# Designing a minibinder against a COQ10 START domain protein

The target is Coenzyme Q-binding protein COQ10 START domain-containing protein.

Target sequence: MECSVVVHALLPGADAQRTFDRLADFGAYPEFTDAVRTVAVTTLSPTQVESAWEVNFRKGILVWTERDDIDPVARRIDFAQTKGDFSVFTGSWLVVEEDDVVRVEFASRFDLGIASLASLIDPVACAALRDAVGDILRGLFGADIEIDAVEAAPVAV

Starting binder sequence: SKKYTLNLLVTLVDGKIVFITEITVSDDDGNSKSVTFTPELPDDDEARDDIPPSELNKVTRIEFDSLKGLFFTLKILFILFGVTVDYDEILRL

Here is the predicted structure of the unmutated complex.
């Protein structure tokens, strides 16, 4: 059963390419936010990295490795977990310039893979991911930025 | 193959688990191990008067065909709720 999390941050007066470059510099995240404990980045090609994450999450630590496809022209990153604590974790980052405001979007889908508990625990994990992404964005771009976050509970199948 | 049952005693608020107060692991031979957890309550008084009603002592029962699924579930429960069970005690069932 998959959860959906979408987070937008609004950065008035920001430079879109500089914003994207900072967003894509995964290895620096622990310097800017307590939400991220460690990140190890391995360059695979000019447009692909593998990143390994340890993130504070609720009462514990989530650990995963993902493949990231980075497009600096489109200012987009697509990621998918290759190894880790999620059953499914995929998503994207997008940086868009609209008028005089830069908007950063995080959009993801994930599944813990515990179907028998999903209705009771997945909403807890969904809210925690939303909050962690918000904390990351405030760490990278400022504590007072406007953040709009939407989460959707999984649709039962 | 040996089967296991996980029973959780939980507190729900708005249909979501807020606390887990007891984890019981049982096998299909009638052996079991239980661990209880004391939820941290706010210092009495004002904070308690503002807490919305909750559904205490709800039981959730989950069956497993293997230790692999059980231990993964217990890992996720630790990450989300901070509750832990001694895995060596489960192995000795």
């Amino acid at each position: 059963m998959e959860c959906s999390v979408v987070v937008h941050a609004l950065l008035p007066g920001a430079d879109a390419q500089r914003t994207f470059d900072r967003l894509a510099d995964f290895g620096a995240y622990p310097e800017f936010t307590d939400a991220v404990r460690t990140v190890a980045v391995t360059t695979l090609s000019p447009t692909q990295v593998e990143s390994a994450w340890e993130v504070n999450f609720r009462k514990g630590i989530l650990v995963w490795t993902e493949r990231d496809d980075i497009d600096p022209v489109a200012r987009r990153i697509d990621f998918a977990q290759t190894k880790g604590d999620f059953s499914v974790f995929t998503g994207s980052w997008l940086v868009v310039e609209e008028d005089d405001v830069v908007r950063v979007e995080f959009a993801s889908r994930f599944d813990l893979g515990i179907a028998s508990l999903a209705s009771l625990i997945d909403p807890v994990a969904c809210a925690a991911l939303r909050d962690a992404v918000g904390d990351i964005l405030r760490g990278l771009f400022g504590a007072d930025i406007e953040i709009d976050a939407v989460e959707a509970a999984p649709v039962a199948v | 193959s040996k089967k296991y049952t996980l029973n959780l005693l939980v507190t729900l608020v708005d249909g979501k688990i807020v606390f887990i107060t007891e984890i019981t692991v049982s096998d299909d031979d009638g052996n079991s191990k239980s661990v209880t957890f004391t939820p941290e309550l706010p210092d009495d008084d004002e904070a308690r008067d503002d807490i919305p009603p909750s559904e205490l002592n709800k039981v959730t029962r989950i069956e497993f065909d293997s230790l692999k699924g059980l231990f993964f579930t217990l890992k996720i429960l630790f990450i989300l709720f901070g509750v832990t069970v001694d895995y060596d005690e489960i192995l000795r069932l």

All structures and changes in binding described here come from computation, and none has been observed in an experiment.

## The binder's second helix and its strands

The first design carries two replacements in the binder's second helix, F72I and F81M, and ranks lower than the start. F72 rests against target I114, whereas I72 finds no lasting partner. M81 keeps target I121 but exchanges V124 for L120, and backbone hydrogen bonds to target L120 and G60 disappear elsewhere. The aromatic rings may cover these hydrophobic surfaces better, though their effects cannot be separated. The start remains the working design.

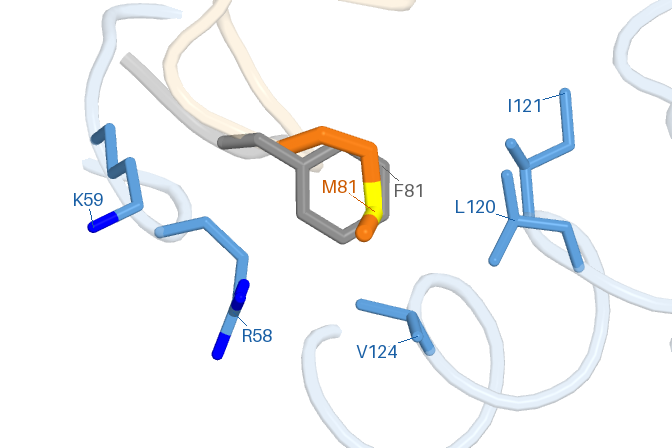
F81M beside target L120, I121 and V124, with the old side chain in gray, the new one in orange and target residues in blue. In every panel, a dashed line is a polar contact in that particular model; the description keeps to bonds found in a majority of the models.

With I17L, in the second strand, predicted affinity is higher. I17 touches target L120 and shares a backbone hydrogen bond with it, yet L17 has no persistent contact. The binder shifts: its D50 now forms a salt bridge with target R58 and meets V124, while its E55 hydrogen-bonds to target S119. These polar pairings may outweigh the contacts given up. This becomes the working design.

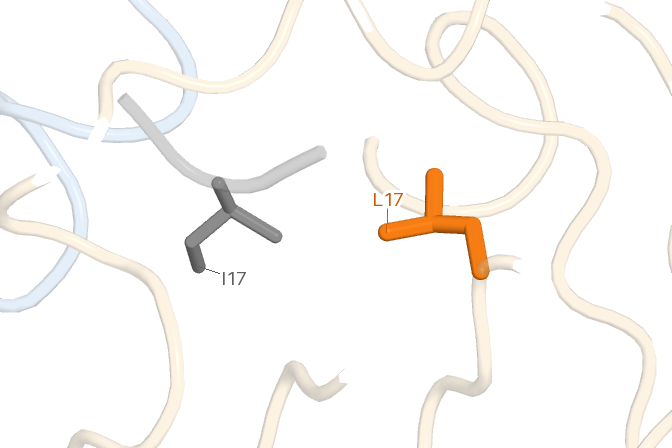
I17L with the old binder laid onto the new pose, and no target residue near enough to draw.

Combining I76L in the second helix with G82Q in the following loop is predicted to weaken binding. L76 still meets target L112 and I114, and Q82 leans on target K59, which glycine only grazes. However, binder F72 leaves target I114 and binder L77 leaves target L117, suggesting that the helix sits less well. Neither replacement is kept.

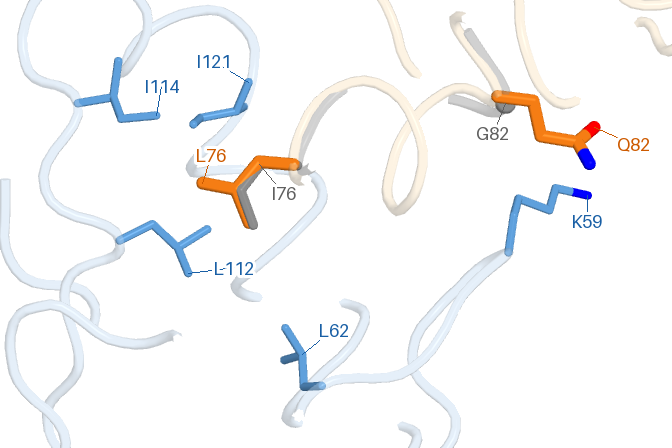
I76L and G82Q with target K59, L112 and I114.

I62V, in the fourth strand, is predicted to be harmless. Valine is one carbon smaller but still reaches target S116 and L117. Binder L77 loses target L117 at no evident cost. With no gain, the working design keeps I62.

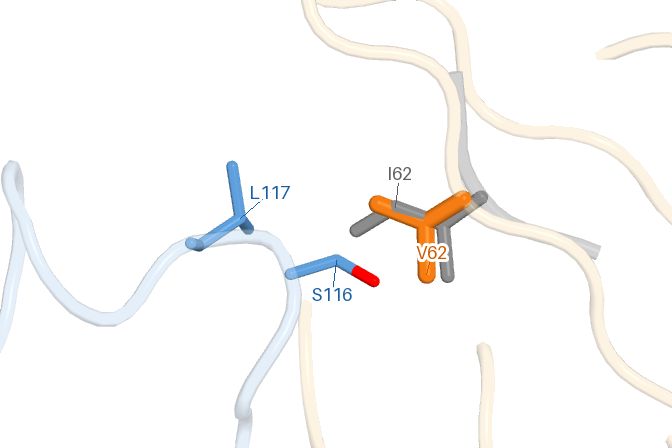
I62V next to target S116 and L117.

T73V, in the second helix, leaves the ranking about the same. Valine has a methyl where threonine has a hydroxyl, and both lie against target I114, so their similar shape may matter more than polarity. The replacement is not adopted here.

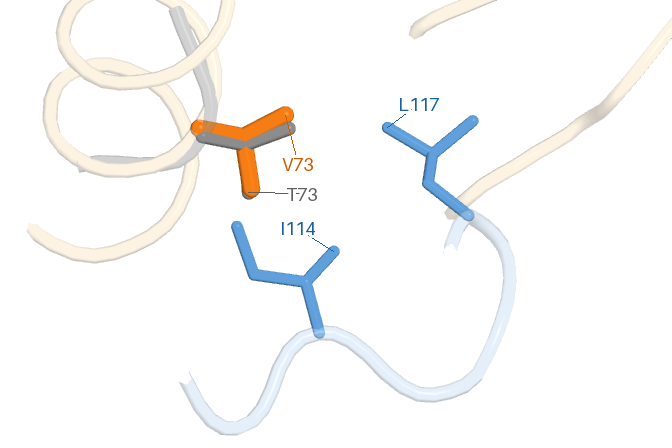
T73V next to target I114 and L117.

## The target surface around R58, L120 and V124

A design with E55D in a loop and L80Q in the second helix ranks far lower. D55 preserves the hydrogen bond to target S119, though it packs less against that residue. L80 nestles among target F57, I121, V124 and A125. Q80 keeps the backbone hydrogen bond to target R58 and adds a bond to the backbone of I121, but loses F57 and A125. A polar amide in this hydrophobic pocket is the likelier cause, although neither replacement is tested alone. Both are dropped.

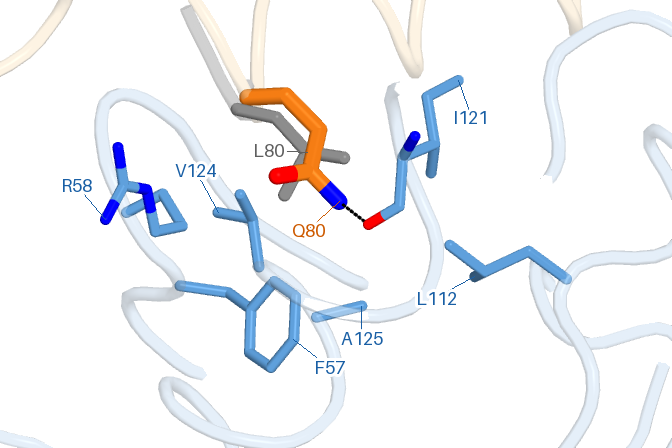
L80Q among target F57, R58, I121, V124 and A125.

F81E is predicted to be harmful. Phenylalanine covers target L120 and V124, and glutamate gives these up for a salt bridge with target R58. Meanwhile binder D50 loses its own bridge to R58, and both D50 and binder L80 come off V124. The new charge pair apparently does not repay the lost hydrophobic packing, and F81 stays.

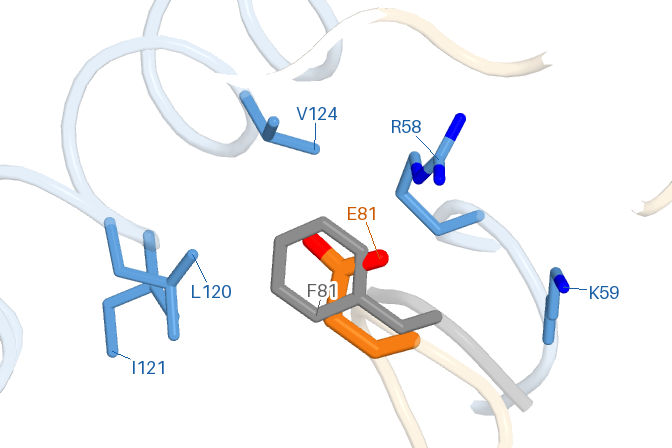
F81E with target R58, L120 and V124.

Predicted affinity is lower when L8M, in the first strand, accompanies F81I. Either residue at binder position 8 only brushes target L117 and L120. I81 holds on to target L120 but misses V124, so its shorter reach is a plausible explanation, though L8M may contribute. The pair is set aside.

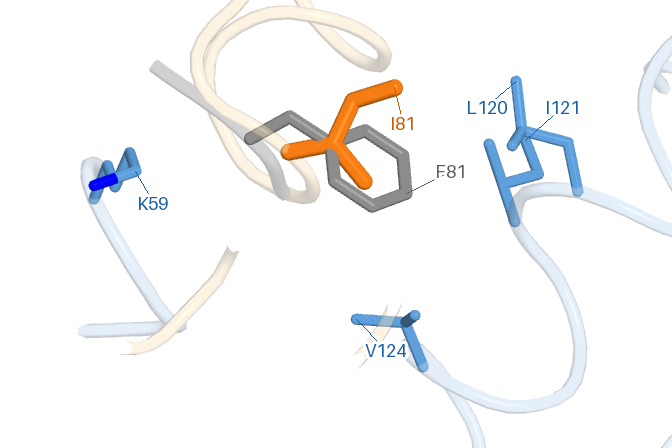
F81I with target L120, I121 and V124.

E55K and F81R together are predicted to weaken binding. K55 still touches target L120 but lacks the hydrogen bond to S119. R81 bonds to the backbone of target L120 in place of the ring's packing on L120 and V124, and binder D50 parts from target R58. Either loss could matter, as could added positive charge near target R58 and K59. The working design is unchanged.

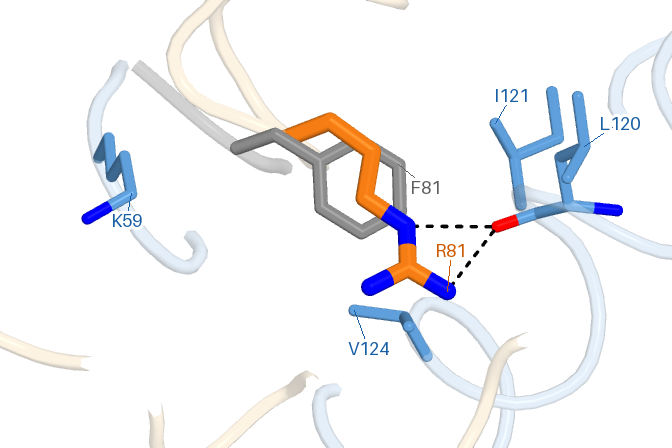
F81R with target K59, L120 and V124.

## The second helix along target residues 57 to 62

The design pairing L77V with I79W ranks lower. V77 scarcely reaches target L117, which L77 contacts. W79 retains the backbone hydrogen bond to target K59 and the contact with G60, but trades F57 for L62 and D85. The bulky ring may fit poorly here, although the shortened side chain at 77 could share the blame. Neither is carried forward.

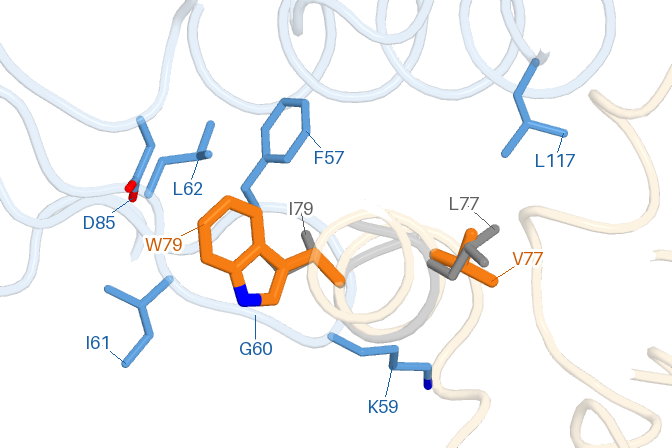
I79W and L77V with target F57, K59, L62, D85 and L117.

F78M makes little difference to predicted affinity. F78 only skims target K59 and G60, and M78 skims K59, as expected of a position at the edge of the interface. F78 is retained.

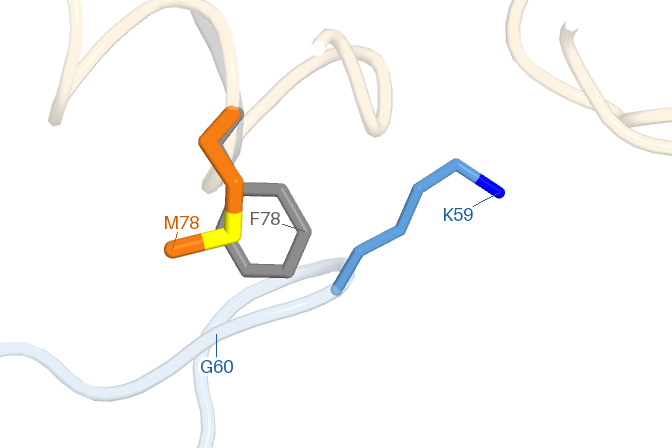
F78M near target K59 and G60.

F81W ranks about level with the working design. Tryptophan preserves the contacts with target L120 and V124 and adds I121. Of the replacements tried here, it alone is aromatic and it alone keeps V124, which suggests that a broad ring suits this surface. The extra contact brings no predicted gain, so F81 remains.

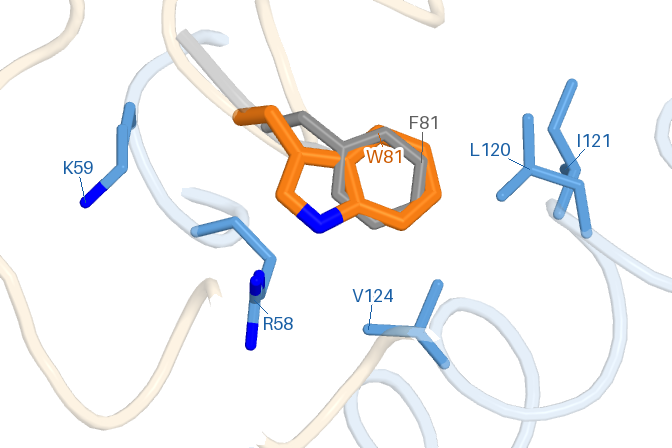
F81W against target L120, I121 and V124.

I79M is predicted to be harmless. Like isoleucine, methionine lies against target F57 and G60 and makes the backbone hydrogen bond to K59. Branching seems unnecessary here, but the working design stays as it is.

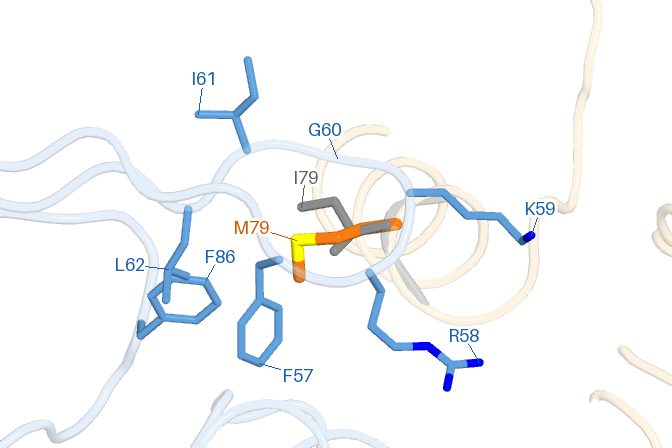
I79M with target F57, K59 and G60.

## The target patch from L112 to L117

Making both I62Y and I76V lowers predicted affinity. Y62 keeps target S116 and L117, but nearby binder T60 loses both. V76 touches target I114 and no longer reaches L112. Tyrosine may crowd its strand neighbor, or valine may leave a hydrophobic gap, and this design cannot distinguish the two. Both are discarded.

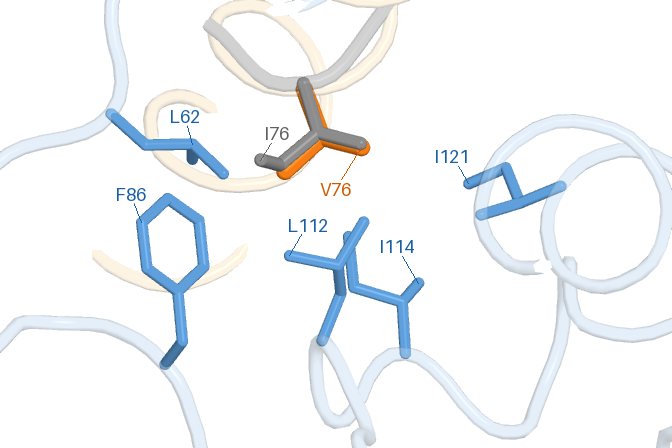
I76V with target L112 and I114.

P39N, in the third strand, combined with T73V is predicted to strengthen binding. V73 meets target I114 as threonine does, and neither residue at binder position 39 has a lasting target contact. Elsewhere, binder D45 takes over from D50 as the partner of target R58, and binder A47 reaches target V124, although binder E46 approaches the like-charged target D131. Because T73V alone is neutral, the gain points to P39N or the combination. Removing proline may let the following segment settle differently, but no direct contact explains the result. The working design now includes both replacements.

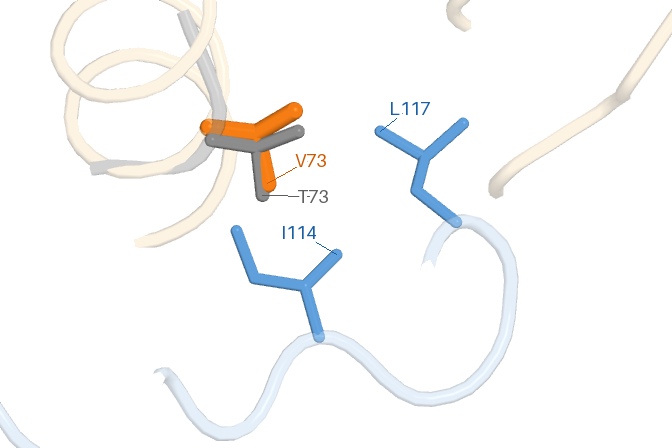
T73V beside target I114 and L117.

## Binder position 79 and target F57

I79Q with G82S ranks lower than this working design. Q79 keeps the backbone bond to target K59 and adds a hydrogen bond to the backbone of target I61, but loses F57. S82, like glycine, hardly engages target K59. Losing F57, as W79 also does, is a possible cause, though serine may instead constrain the loop. Neither replacement is kept.

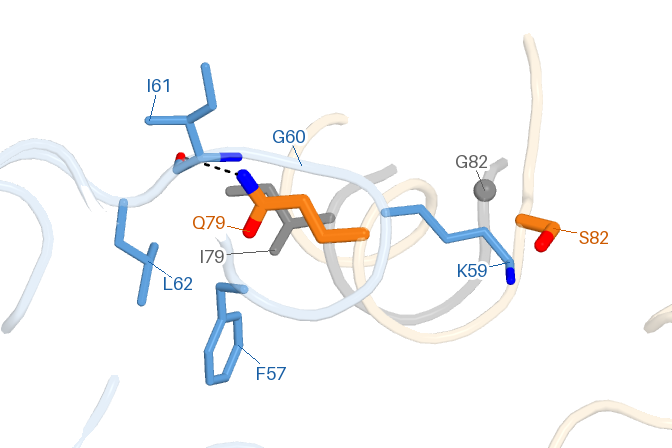
I79Q and G82S with target F57, K59, G60 and I61.

With I79T, predicted affinity is essentially unchanged. Though smaller and more polar, threonine maintains the contacts with target F57 and G60 and the backbone bond to K59. Some polarity is apparently acceptable while these survive. I79 stays.

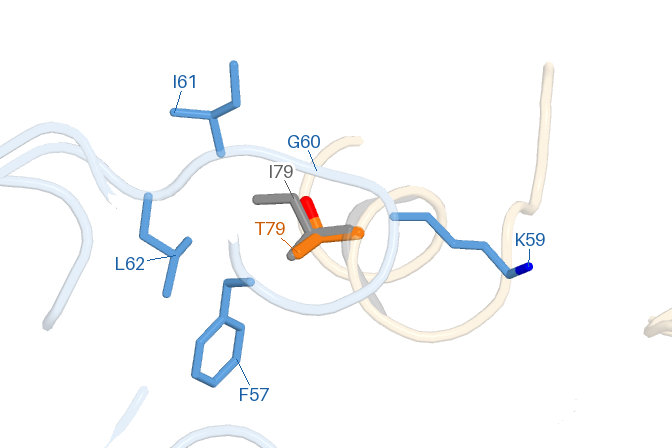
I79T with target F57, K59 and G60.

I79L is predicted to be neutral. Leucine reproduces the contacts of isoleucine and also reaches target L62, without evident benefit, so it is not adopted.

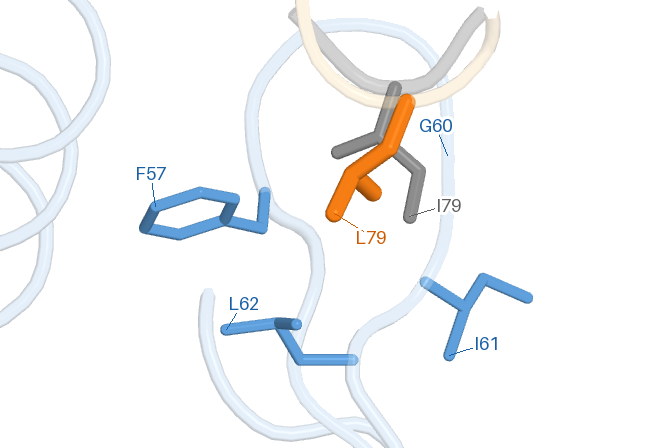
I79L with target F57, G60 and L62.

## The interface as a whole

The best design carries I17L, P39N and T73V. It ranks far higher than the start, and its interface is predicted with confidence.

Final binder sequence: SKKYTLNLLVTLVDGKLVFITEITVSDDDGNSKSVTFTNELPDDDEARDDIPPSELNKVTRIEFDSLKGLFFVLKILFILFGVTVDYDEILRL

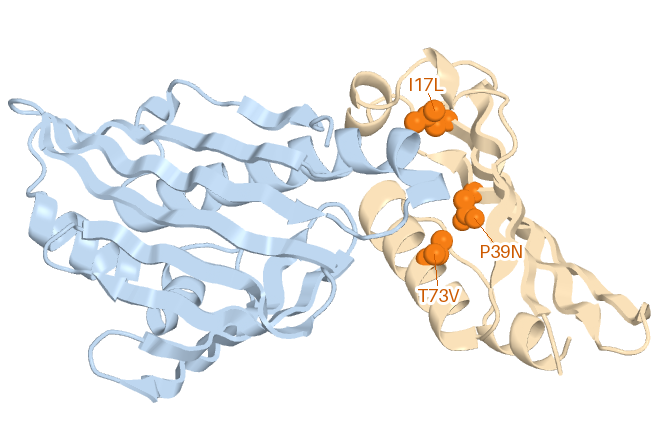
The final complex, with the target in pale blue, the binder in pale orange and side chains that differ from the start as orange spheres.

The predictions favor a binder that lays a hydrophobic helix face across this target. Binder L80 fills the pocket of target F57, I121, V124 and A125, and an aromatic residue at 81, phenylalanine or tryptophan, covers target L120 and V124. Binder F72, V73 and I76 gather around target I114, with I76 extending to L112. Binder position 79 accepts isoleucine, leucine, methionine or threonine, all of which keep target F57 and the backbone bond to K59. Either isoleucine or valine serves at binder position 62.

Around this core, the favored design supplies polar partners: binder D45 for target R58 and K59, binder K75 for target D85, and binder E55 for target S119. Positions without lasting contact, such as binder 17 and 39, also deserve attention, since both predicted gains come with rearranged contacts elsewhere.

The predictions argue against glutamate at binder position 81. Less certainly, because the evidence comes from paired replacements, they disfavor other nonaromatic residues there, reshaping I76, side chains at 79 that abandon target F57 and, above all, a polar residue at 80. In these designs, a new hydrogen bond or salt bridge in the helix does not appear to make up for lost hydrophobic packing.